# Mutating a minibinder against a Xylariales ricin B lectin domain-containing protein

Target sequence: MSYSADSLNGATVNFLNYGTGTALDLTAGNPANGTPLIGYQFHGGANQQWRLERADDSPVWPSWKIRSVQTGTYLDLAGGGSANGTQVQGWQGAATNNQLWRLVSADPSGRVVMIQNIGTATYVDLYNGNPANLTKITGWAGKVEDKNPHQLWRVQFVN

Starting minibinder: SIEEAYEETAKYMMSLLFLQDEVIEAEEEGESKEELEKKIKAFEEEFKSFKEFVDEVIEEYPSLKKMLKKIVKMFDEAAEKIKKIKAKN

This is the structural model for those sequences.
């Protein structure tokens, strides 16, 4: 896998939880700030599609804004909170660490990643690894070596 | 306004997700029947309030009907899970 600007910038992807197969989903495609992110059965709709926008030119640690195809709002860690259980939400674009993420490779293929907030170093987490629809998505502490499936996401390119 | 309707809907969705988790966690942790029933009631009351809000918004803004009905249906699924927990306990 490569995190280079050439391979990911401008790509549209689904994020499918490695443990459950459910998708990172902006609930009902609601454009309002504060709309919760959830785990939901994969259907490929635009509220499960995310456009990756390179946020800097760092060759070492690229960061990304992750924009909903449905709404144009961004994956946002509420208030930049570092506590486990901090809400992950849709929010209008802003110059804030709340909306800056690293895609940390978790396997040799690079197709399985952890989604880490630049400001807090916490990860996009499927609450309790629950496969049910309407499972909340939160920021949660983690480590790549733990291979916690709650925090592992398979990147699937949308064509 | 339509914007206020979207914002209030987002707040309801957050509240319902929180209350759903409270019920699930209470059952998993083996909380008392009284505490579990209290949390179930809180979810049921909030969902009723949400459905009333949805009816009002749809009357005022018919263009939002499809989205709001979809959200109600999504949370009907959560309500069915909670109903099973209630019957089990």
């Amino acid at each position: 896998m490569s995190y280079s600007a050439d391979s990911l910038n401008g790509a549209t992807v689904n994020f499918l939880n490695y443990g459950t197969g459910t998708a990172l989903d902006l609930t009902a495609g609601n454009p309002a700030n504060g709309t919760p992110l959830i785990g939901y059965q994969f259907h490929g709709g635009a509220n499960q599609q995310w456009r990756l926008e390179r946020a800097d030119d760092s060759p070492v640690w690229p960061s990304w804004k992750i924009r909903s195809v449905q709404t144009g709002t961004y994956l946002d860690l509420a208030g930049g909170g570092s506590a486990n259980g901090t809400q992950v939400q849709g929010w209008q674009g802003a110059a804030t660490n709340n909306q800056l993420w690293r895609l940390v490779s978790a396997d040799p293929s690079g197709r399985v990643v952890m989604i880490q907030n630049i400001g807090t170093a916490t990860y996009v987490d499927l609450y309790n690894g629950n496969p049910a629809n309407l499972t909340k998505i939160t920021g949660w502490a983690g480590k790549v070596e733990d291979k916690n499936p709650h925090q592992l996401w398979r990147v699937q390119f949308v064509n | 306004s339509i914007e206020e309707a979207y914002e209030e809907t987002a707040k309801y969705m957050m509240s319902l997700l929180f209350l759903q988790d409270e019920v699930i966690e209470a059952e998993e942790e083996g909380e008392s029947k009284e505490e579990l029933e209290k949390k179930i009631k809180a979810f049921e009351e909030e969902f009723k309030s949400f459905k009333e809000f949805v009816d009002e918004v749809i009357e005022e803004y018919p263009s939002l009907k499809k989205m709001l009905k979809k959200i109600v249906k999504m949370f009907d699924e959560a309500a069915e899970k909670i109903k099973k927990i209630k019957a089990k306990n």

All structures and binding effects here are inferred by computation, not observed in experiments.

## M13→L

What happens with leucine at position 13, in the binder's first helix?

Prediction: M13→L strongly destabilizes the modelled complex. Methionine rests against target T27, N30 and P36, whereas the mutant docks differently, with leucine against target L16 and F42. Because the whole pose changes, this says little about leucine's fit in the original site. The starting design remains the template, the best design so far.

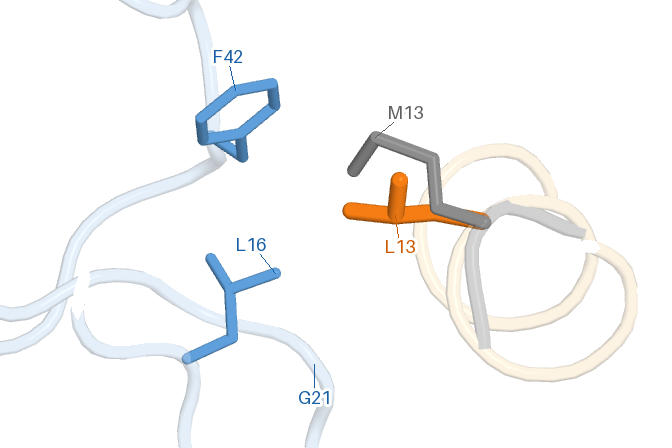
M13→L near target L16, G21 and F42, with the old binder overlaid on the new pose (old side chain gray, new orange, target residues blue). Dashes in these pictures mark polar contacts in a single prediction; the text counts only contacts that most of the models share.

## Y6→I, D21→V and I71→L

How does this aliphatic trio fare?

Prediction: The modelled interface deteriorates sharply. Binder I6 keeps the backbone hydrogen bond to target N30 and the contact with P31, adding A32, while binder L71 still meets target A28. Binder V21 touches target K136 but cannot form aspartate's salt bridge. That lost charge pair is a plausible cause, though no mutation is tested alone.

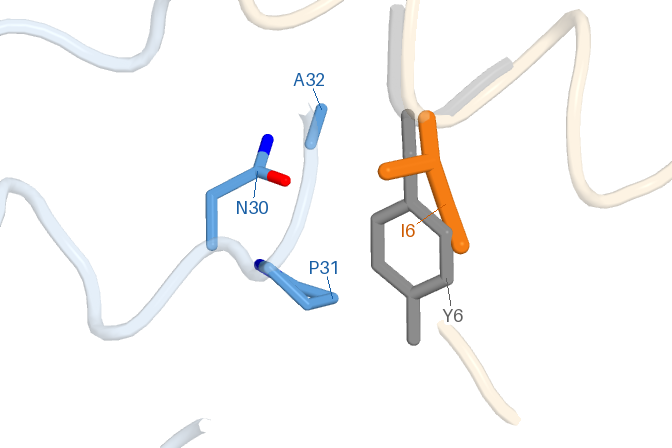
Y6→I beside target N30, P31 and A32.

## D21→I, M67→W and M74→Q

What if one mutation in helix 1 joins two in helix 3?

Prediction: The combination is predicted to be very damaging, and no reliable binding arrangement emerges. It removes the salt bridge to target K136, puts a bulky ring where methionine grazes target A28, and makes the side chain against target Y40 polar. Any of these could contribute.

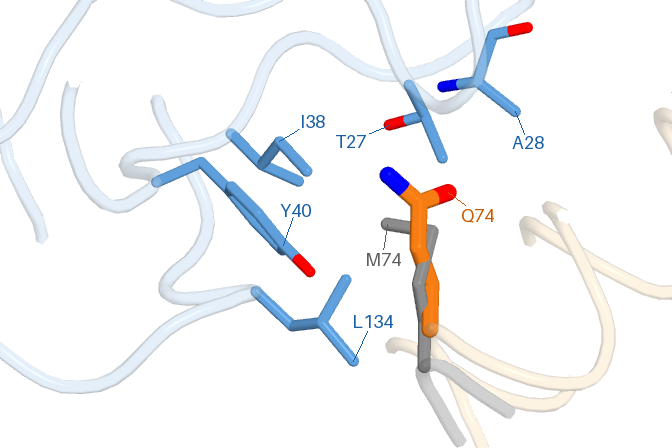
M74→Q with target T27, A28, I38, Y40 and L134.

## L17→F, E25→I and F75→K

What do these three replacements do together?

Prediction: They are predicted to destabilize the complex severely, leaving its geometry uncertain. In the template, binder L17 nestles against target P36, I38 and L134, and binder F75 also covers L134. A larger ring and a charge may suit this greasy patch poorly. Isoleucine also cannot reproduce binder E25's hydrogen bond to target Y127.

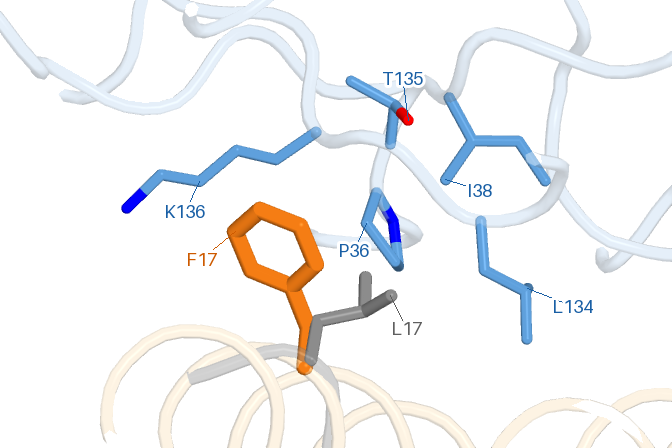
L17→F overlaid on the template's pose, near target P36, I38, L134, T135 and K136.

## T9→H, M13→Y and M14→F

How does helix 1 respond to three aromatic rings?

Prediction: The modelled interface deteriorates drastically, with no dependable pose. Originally, binder T9 brushes target N30, M13 lies on the target's T27–P36 loop, and M14 meets target Q87. Rigid rings may crowd this surface, but the mutations cannot be judged separately.

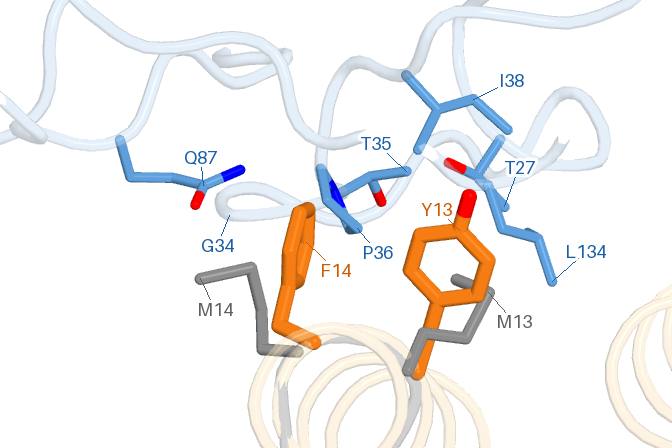
M14→F and M13→Y overlaid on the template's pose, near target T27, G34, T35, P36, I38, Q87 and L134.

## A10→G and Q20→A

What comes of shortening two side chains in helix 1?

Prediction: The pair is predicted to be highly damaging, and the binder cannot be placed with confidence. Binder A10 lightly touches the target loop from N30 to P36, and binder Q20 hydrogen-bonds to the backbone of target L134. Glycine may loosen the helix, while alanine gives up both that bond and most of the side chain's reach.

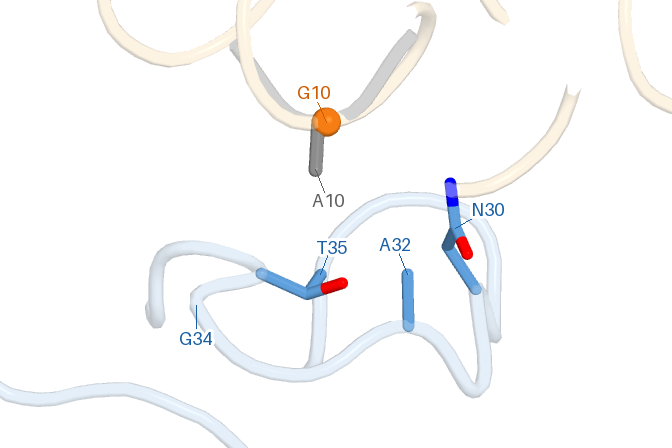
A10→G beside target N30, A32, G34 and T35.

## E25→R and F75→M

What follows a charge reversal paired with an aromatic-to-methionine swap?

Prediction: The complex is predicted to be greatly destabilized, and no convincing pose remains. Arginine replaces the binder's hydrogen-bond acceptor for target Y127, and methionine replaces its ring against target L134. Either loss could matter. The template is still the starting design.

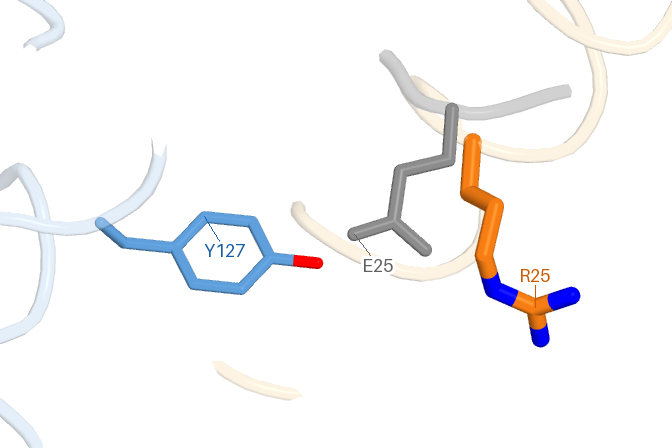
E25→R near target Y127.

## E7→F

What does phenylalanine do at binder position 7?

Prediction: E7→F is predicted to destabilize the complex. Glutamate only skims target A32, and phenylalanine only skims A32 and N33. The ring may be left exposed to water, but these faint contacts do not explain the decline.

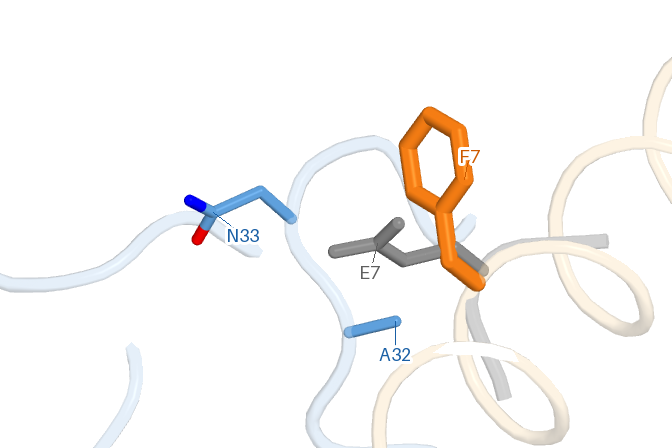
E7→F near target A32 and N33.

## M14→V

What changes with valine at binder position 14?

Prediction: The modelled interface improves. Methionine reaches target Q87, while the shorter valine settles against target P36. A compact hydrocarbon may match proline's ring better than a flexible chain matches polar glutamine. Binder E25 stops packing against target Y127 but keeps its hydrogen bond. This mutant becomes the template.

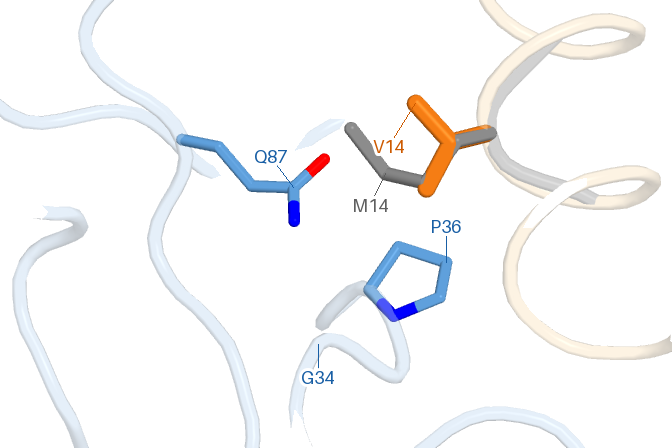
M14→V with target G34, P36 and Q87.

## Q20→L and K70→R

What is the effect of leucine in helix 1 with arginine in helix 3?

Prediction: The pair is predicted to stabilize the complex. Binder L20 trades glutamine's backbone hydrogen bond for nonpolar contact with target L134. Binder R70 hydrogen-bonds to target H43 and N47, where lysine had no lasting partner. Both changes make chemical sense, though their shares are unknown. Binder D21 also shifts its packing from target K136 to Y127. Both mutations join the template.

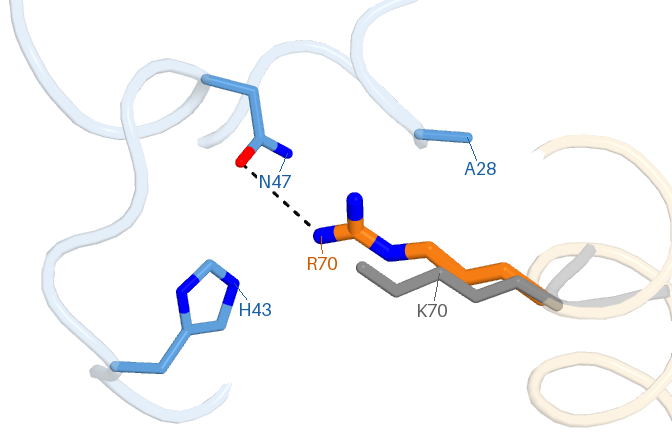
K70→R with target A28, H43 and N47.

## A10→H

How does histidine compare with alanine at binder position 10?

Prediction: A10→H is predicted to be severely damaging. Histidine presses against target N30, A32 and T35 and hydrogen-bonds to T35. However, binder Y6 loses its backbone bond to target N30, and binder M13 leaves target P36. The ring probably wedges the helix away from the loop, which a new salt bridge from binder E25 to target K136 does not offset. Alanine stays.

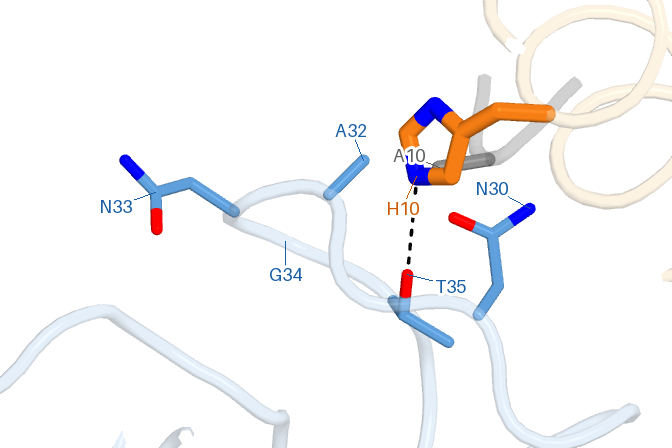
A10→H beside target N30, A32, N33, G34 and T35.

## Y6→R, M13→L and K81→R

What happens when two arginines accompany leucine 13?

Prediction: Together they are predicted to be advantageous. Binder R6 preserves the backbone bond to target N30 and the contact with P31. Binder L13 sits on target T27 and P36, no longer reaching N30. Where lysine grazed target A132, binder R81 hydrogen-bonds to the backbone of target N133.

M13→L fared badly alone in the starting design, so its effect appears to depend on the surrounding sequence. No single mutation can take the credit, and all three enter the template.

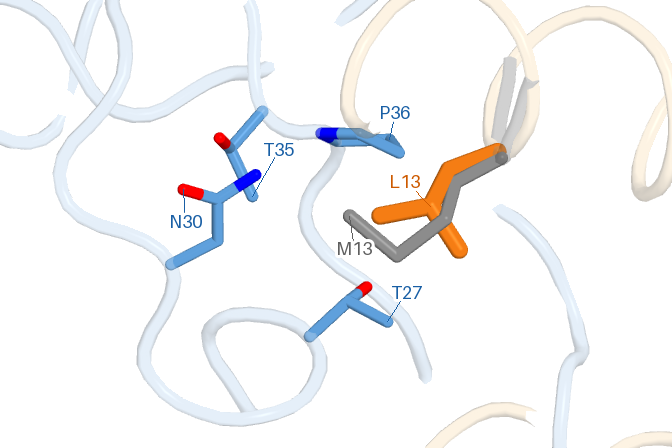
M13→L with target T27, N30, T35 and P36.

## E25→D

Does the length of the acid at binder position 25 matter?

Prediction: E25→D is predicted to be tolerated, with essentially no change. Aspartate keeps the hydrogen bond to target Y127, and binder D21 regains packing against target K136. Either carboxylate seems adequate, and the template retains glutamate.

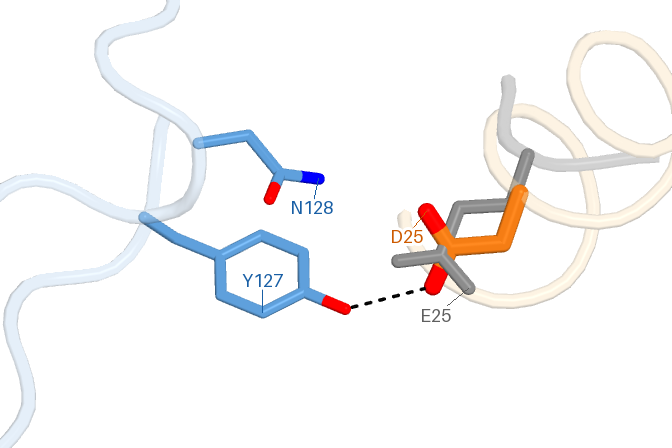
E25→D near target Y127 and N128.

## L13→N and L20→F

How do an amide and a ring compare with these two leucines?

Prediction: The modelled interface deteriorates. Binder N13 keeps target P36 but loses T27, and binder F20 fails to hold leucine's contact with target L134. Binder R81 also loses its bond to target N133. Poorer nonpolar packing is a likely contributor, and both leucines stay.

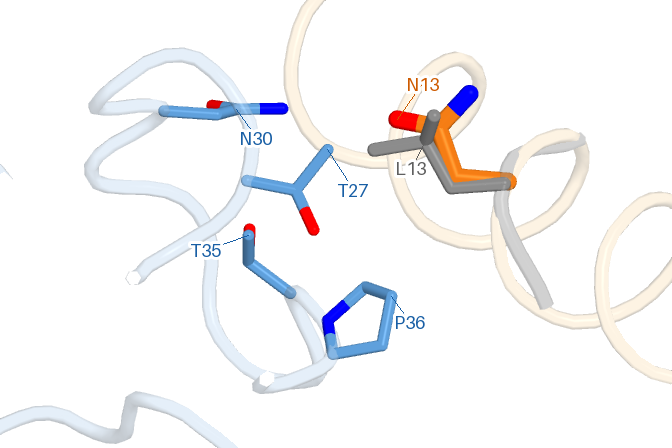
L13→N with target T27, N30, T35 and P36.

## E35→K and D55→K

What does reversing two charges in helix 2 do?

Prediction: The pair is predicted to be roughly neutral. Neither binder position makes sustained contact with the target before or after, which probably explains the indifference. The template is unchanged.

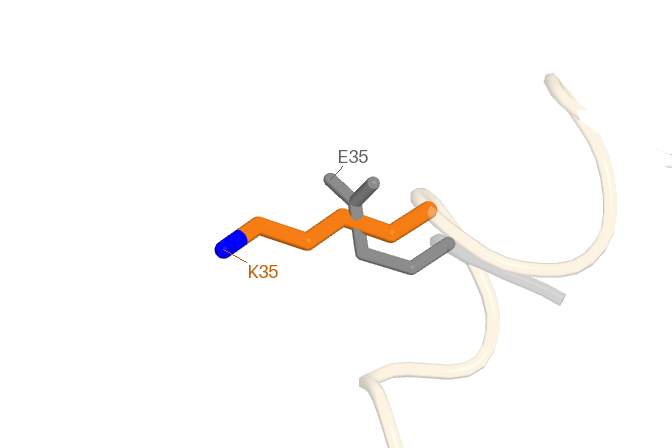
E35→K, with no target residue near enough to draw.

## S15→A, E25→D and S63→A

What if two serine-to-alanine mutations accompany aspartate 25?

Prediction: The modelled interface stays about the same. Binder positions 15 and 63 have no persistent target partner as either residue, and D25 again hydrogen-bonds to target Y127. These mutations are not carried forward.

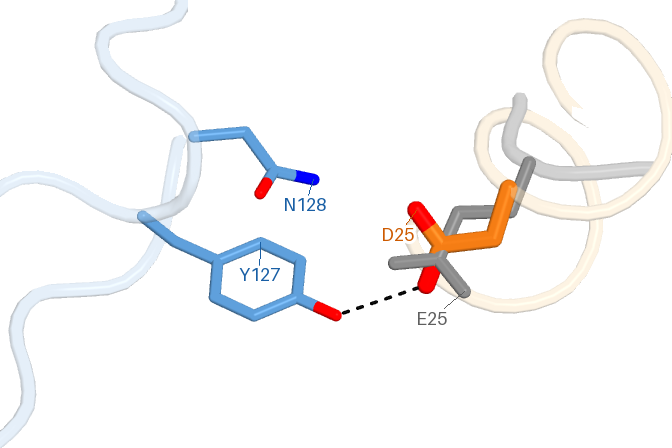
E25→D beside target Y127 and N128.

## What this target wants from a binder

The best design carries Y6→R, M13→L, M14→V, Q20→L, K70→R and K81→R. Its predicted complex is far more favorable than the starting one, with a confidently modelled interface.

Final minibinder: SIEEAREETAKYLVSLLFLLDEVIEAEEEGESKEELEKKIKAFEEEFKSFKEFVDEVIEEYPSLKKMLKRIVKMFDEAAERIKKIKAKN

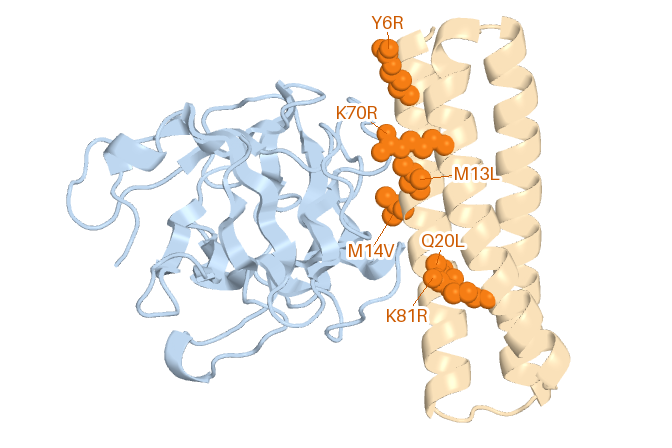
The final complex, with the target pale blue, the binder pale orange and mutated side chains as orange spheres.

The predictions favor a nonpolar center built from helices 1 and 3. Binder L13, V14 and L17 cover target P36, with L17 also reaching I38. Binder L17, L20, M74 and F75 gather around target L134, while M67 and I71 meet target A28. Valine at 14 has the most direct support, since it is tested alone.

Around that center, the models favor specific polar partners: binder D21 for target K136, either acid at 25 for target Y127, and arginines at 70 and 81 for target N47 and the N133 backbone. Binder position 6 keeps its backbone bond to target N30 with several different side chains.

The predictions argue for alanine at binder position 10 and against rings at 7 or 10. More tentatively, because these mutations come in groups, they discourage new aromatic bulk or polar residues in the nonpolar center, and removal of the acids at 21 and 25.